# Fitting a minibinder to the acidic helical face of an HNH family nuclease

This site poses a problem of mixed chemistry. Glutamates lie among exposed hydrophobic side chains on the target's helices and nearby loop residues, so a binder must cover nonpolar surface while accommodating charges and backbone groups that water would otherwise satisfy.

The target is a *Chryseobacterium* nuclease of the HNH/ENDO VII superfamily with a conserved AHH motif, possibly a single domain of the protein.

Target sequence: MAKEFEQAHHLIPIELITNQKVGEFIRKAINGGFEFNGKINAKWLKQFSSKFEHLKDGVHASHPQYTNRVVDFIENTVKTELGKSLSQVSKQEAKEVLEIVSQSLDEIITVNKNMKINDIIF

The starting design is an 87-residue minibinder that meets the target through helices 1 and 5.

Starting sequence: SEDRRARLRAFAGYRTIRNQMEASGFPEEALAEYRSIYEEMTSGGDYAKRFGDREFREAVIRLIRESAADPDIAETLASLAELYFRV

All structures here, and every gain, loss or tie, come from computation rather than measurement. Each trial edits the baseline, meaning the best design so far.

## The target-facing side of helix 1

Trial 1 combines R to N at position 15 with Q to R at position 20, and the edited binder is predicted to bind less strongly. Binder R15 rests against target F73 and hydrogen-bonds to the F122 backbone, whereas N15 only grazes F73 and N76. Binder R20 retains contact with target I121 but trades a hydrogen bond to its backbone for one to N112. Either edit could be responsible.

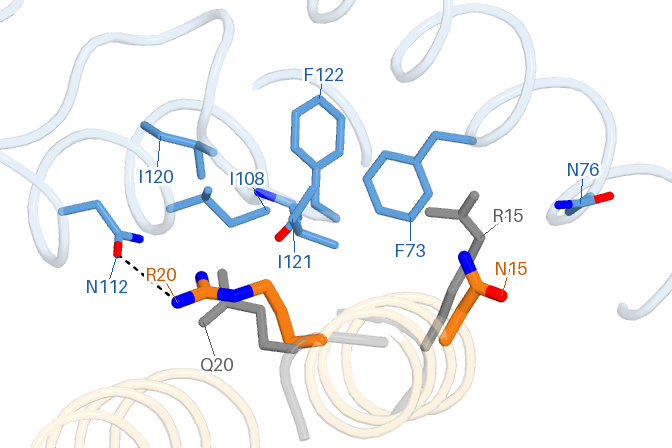
R15N and Q20R near target F73, N112, I121 and F122, with old side chains gray, new ones orange and target residues blue. The close-ups each come from a single predicted structure, whose polar contacts are dashed; the description keeps to bonds found in a majority of the models.

In trial 2, R to K at position 9 of helix 1 seems unfavorable to predicted binding. Lysine preserves the salt bridge to target E107 but loses arginine's contact with Q103. Charge alone may not replace the broader arginine side chain here, although contacts elsewhere also shift.

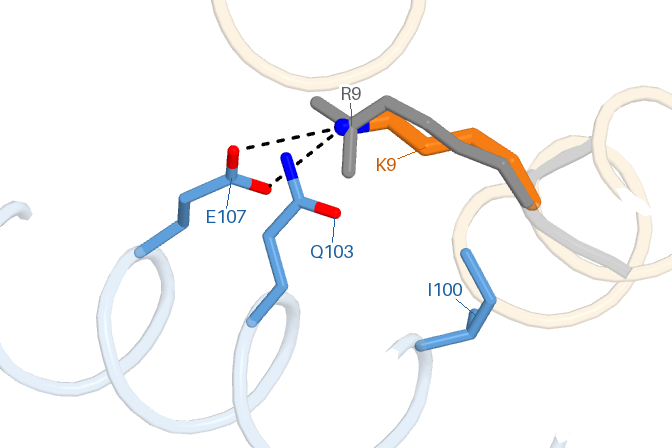
R9K beside target I100, Q103 and E107.

Trial 3, F to Q at position 11, is expected to come out behind the baseline. The binder's ring lies across target N76, T77, T80 and E81, while glutamine merely brushes the last two. Binder R15 also leaves target F73 and F122 for N76 and T77. A flat ring probably covers this stretch of helix better than a flexible amide does.

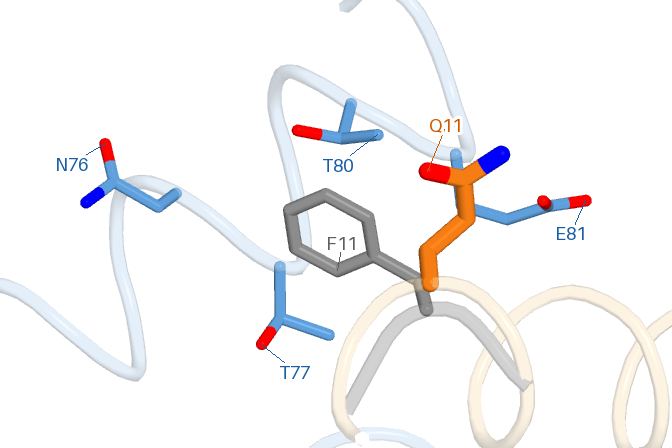
F11Q beside target N76, T77, T80 and E81.

With R to E at position 15, trial 4 is predicted to underperform the baseline by a wide margin. The variant cannot be placed reliably on the target, so its contacts are unknown. Removing the arginine that meets target F73 and F122, and bringing a negative charge toward an acidic surface, could both contribute.

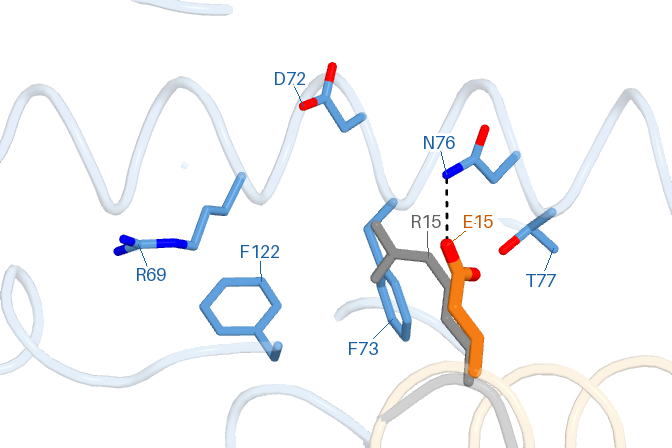
R15E with target R69, D72, F73 and F122.

Trial 5 computes R to K at position 4, near the start of helix 1, and the outcome is negative for binding. The binder's salt bridge moves from target E96 to E93, and lysine adds contact with L82. These contacts do not clearly explain the decline.

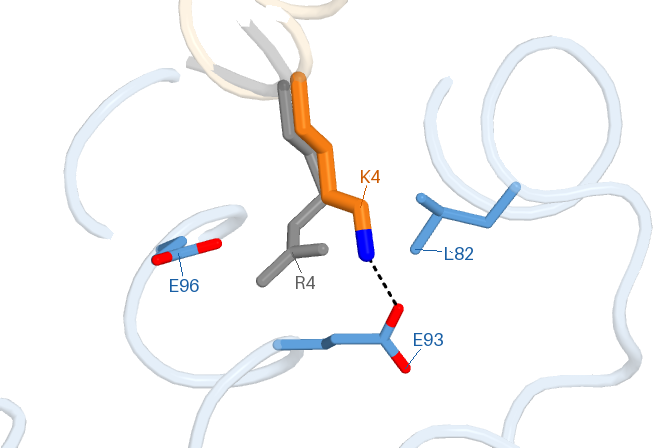
R4K beside target L82, E93 and E96.

Trial 6, A to Q at position 12, outperforms the baseline in the prediction. Binder A12 reaches only target F73, while glutamine also meets I100 and V101 and hydrogen-bonds to S104. It plausibly fills spare room while giving its polar tip a partner, outweighing the loss of the bond from binder R15 to the target F122 backbone. Q12 joins the baseline.

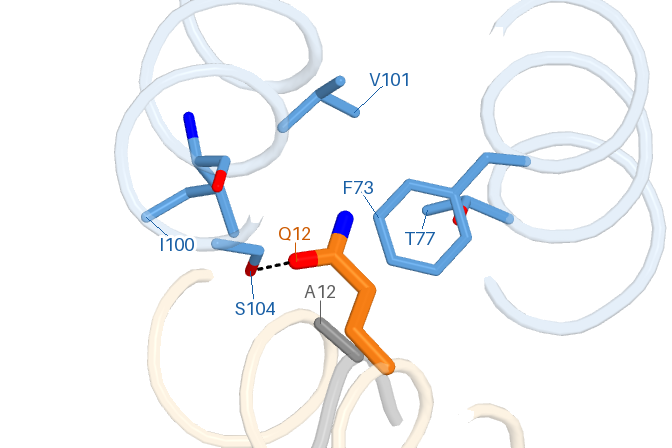
A12Q among target F73, T77, I100, V101 and S104.

If the binder takes Q to S at position 20, as in trial 7, it is predicted to bind far less strongly. Serine still hydrogen-bonds to the backbone of target I121 but no longer nestles against that residue. Binder Q12 also loses its contact with target V101 and its bond to S104. The hydrogen bond at position 20 thus appears insufficient without a longer side chain.

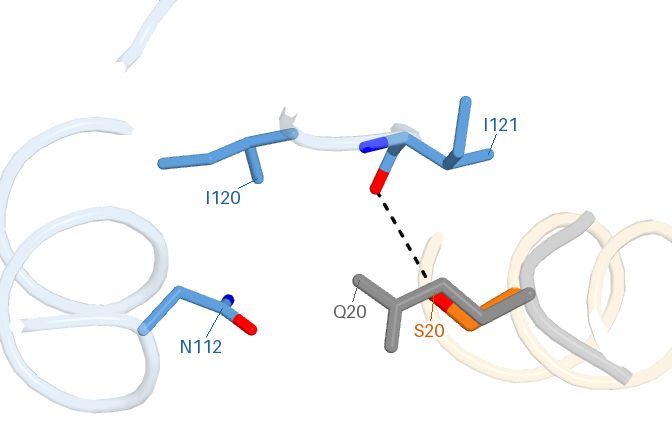
Q20S beside target N112, I120 and I121.

## Helix 5 and the adjoining face of helix 1

Trial 8 pairs R to Q at position 9 with T to I at position 76, which seems highly unfavorable to predicted binding. No dependable complex emerges. In the baseline, binder R9 forms a salt bridge with target E107, and binder T76, on helix 5, only skims target V111 and N112. Losing the charge is a plausible cause, but the edits are not tested separately.

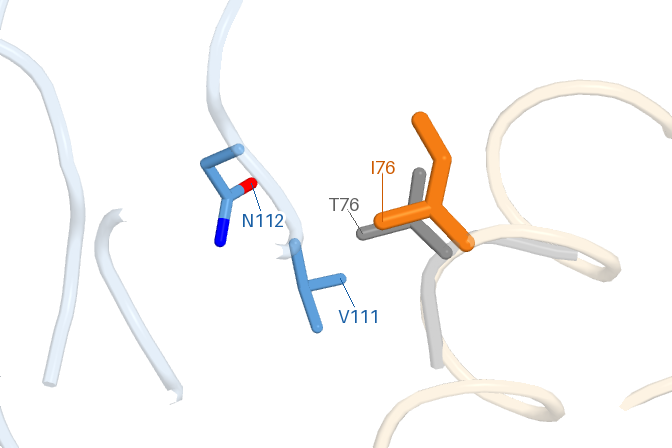
T76I near target V111 and N112, with the variant laid onto the earlier design's pose.

Trial 9, Y to M at position 84 of helix 5, is expected to come out far ahead of the baseline. Binder Y84 contacts target S104 and hydrogen-bonds to its side chain and backbone. Methionine gives up those bonds but lies along S104, E107 and I108. A flexible nonpolar chain probably follows this surface better than a rigid ring. M84 is carried forward.

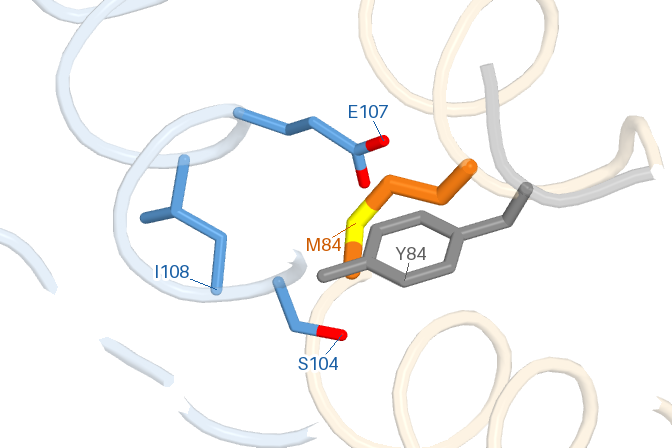
Y84M beside target S104, E107 and I108.

With F to Y at position 11, trial 10 is predicted to track the baseline closely. Tyrosine covers the same target residues, N76, T77, T80 and E81, and its hydroxyl adds no hydrogen bond to them. Together with the glutamine result, this suggests that the ring is what matters. The baseline keeps F11.

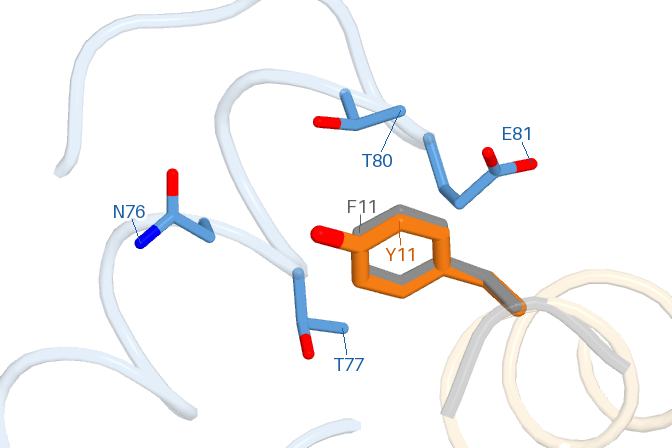
F11Y against target N76, T77, T80 and E81.

Trial 11 computes F to N at position 11 together with L to Q at position 80, with a negative outcome for binding. Binder N11 contacts and hydrogen-bonds to target E81 but abandons N76, T77 and T80. On helix 5, binder Q80 keeps leucine's partners, target I108 and V111, and adds hydrogen bonds to N112 and the E107 backbone. The new bonds apparently do not compensate, although neither edit can be blamed alone.

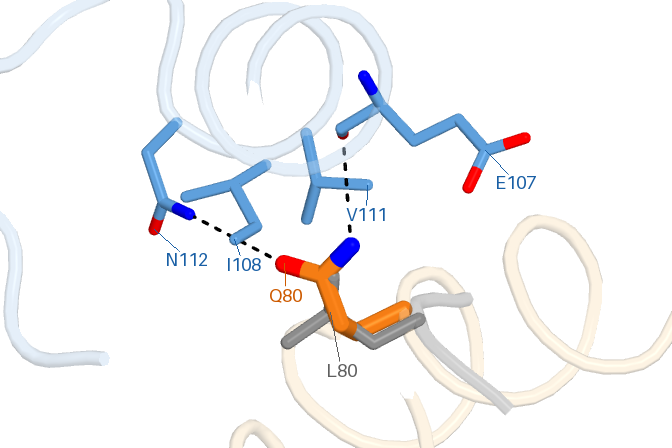
L80Q beside target E107, I108, V111 and N112.

Trial 12, L to Y at position 80, falls far short of the baseline in the prediction. Both side chains meet target I108 and V111, though neighboring binder S79 loses contact with V111. The bulkier ring may fit poorly, but the contacts hardly account for so large a drop.

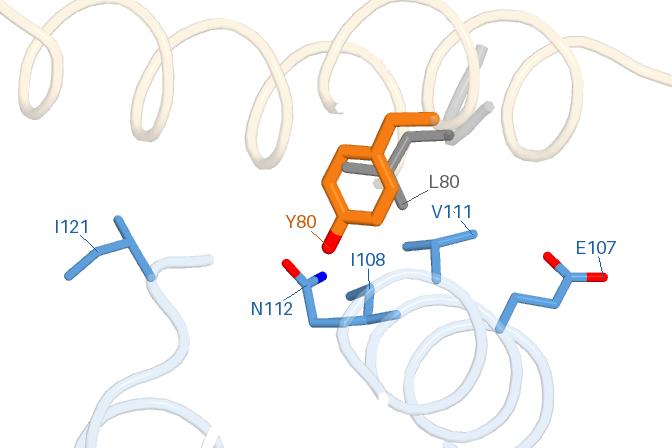
L80Y near target E107, I108, V111 and I121.

## The glutamate-lined groove and the interface rim

If helix 1 takes L to Y at position 8 and R to K at position 9, as in trial 13, the binder is predicted to bind more strongly. Binder Y8 keeps leucine's contacts with target E81, V97 and I100 and extends to T77, L82 and E96. Binder K9 retains target I100, Q103 and the E107 salt bridge but loses a hydrogen bond to S104.

Wider coverage by the ring is a plausible explanation, since K9 alone fares worse in trial 2. That trial uses a different baseline, however, so the gain belongs to the pair. Both edits are carried forward.

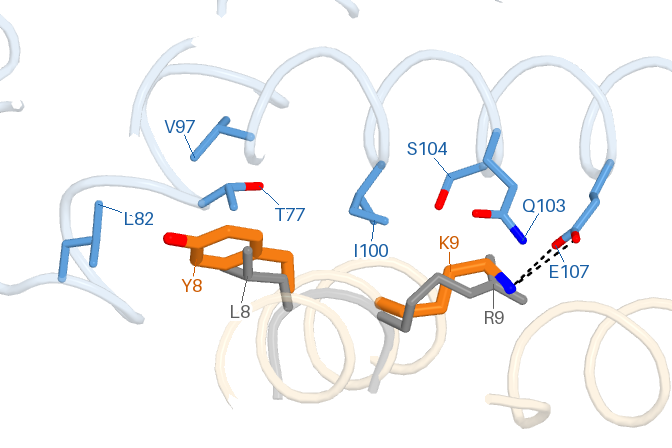
L8Y and R9K among target T77, L82, V97, I100, Q103 and E107.

In trial 14, T to L at position 76 seems inconsequential for predicted binding. Leucine settles against target V111, which the binder's threonine scarcely reaches. The contact may be too peripheral to matter, and T76 stays.

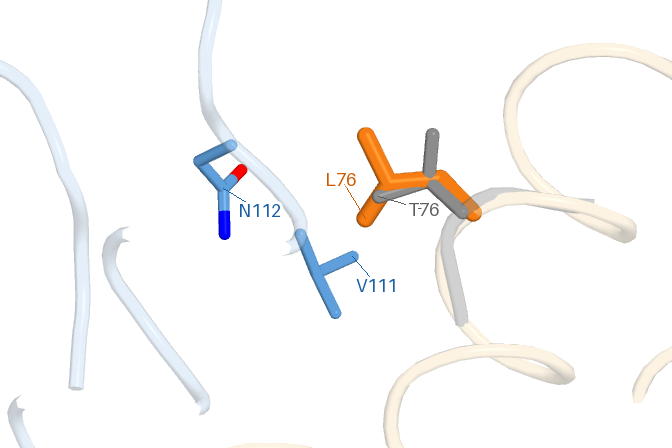
T76L beside target V111 and N112.

Trial 15, A to I at position 23 of helix 1, is expected to come out level with the baseline. Isoleucine turns a glancing contact with target I121 into a fuller one, perhaps too exposed to add much. The binder keeps A23.

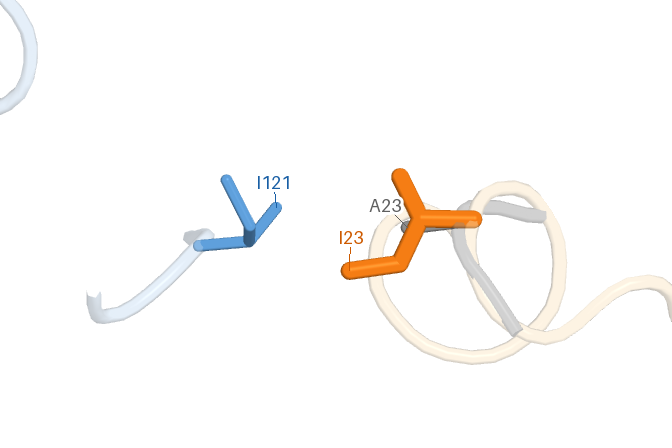
A23I beside target I121.

With L to H at position 83 of helix 5, trial 16 is predicted to perform much like the baseline. Histidine maintains the contact with target E107 and adds V111, suggesting some tolerance of polarity here. The edit is not retained.

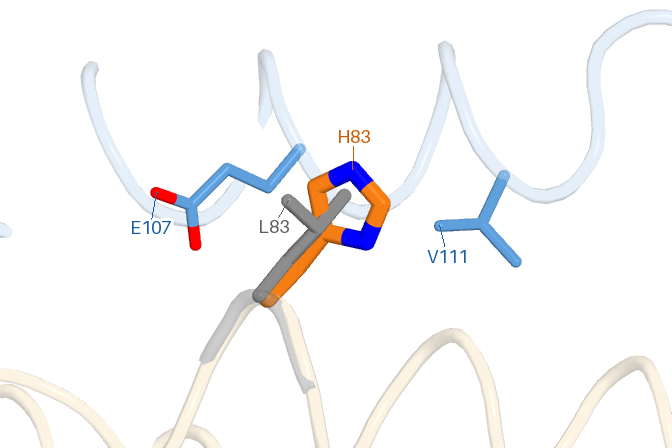
L83H beside target E107 and V111.

## What this target wants from a binder

The best design comes from trial 13 and carries L8Y, R9K, A12Q and Y84M. Its interface is confidently modelled, and it is predicted to bind far better than the starting design.

Final sequence: SEDRRARYKAFQGYRTIRNQMEASGFPEEALAEYRSIYEEMTSGGDYAKRFGDREFREAVIRLIRESAADPDIAETLASLAELMFRV

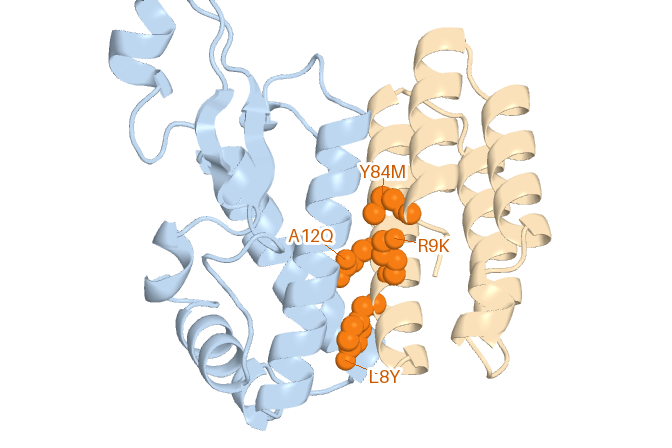
The final complex, with the target pale blue, the binder pale orange and side chains that differ from the start shown as orange spheres.

On binder helix 1, the predictions favor an aromatic ring at position 11 over target N76 to E81, and glutamine at 12 reaching F73, I100, V101 and S104. They also favor tyrosine at 8, between target L82 and I100, paired with a lysine at 9 that bridges to E107. Arginine remains preferred at binder positions 4, near target E96, and 15, against F73, as does glutamine at 20, against I121.

On helix 5, the predictions favor methionine at 84 and leucine at 80, both meeting target I108. Binder positions 23, 76 and 83 tolerate the single edits tried without a predicted gain.

The computed results argue against an acid at binder position 15, a small amide at 11, serine at 20 and tyrosine at 80 or 84. Overall, they favor close-fitting coverage of the target's helices, flanked by positive charge, over extra hydrogen bonds alone.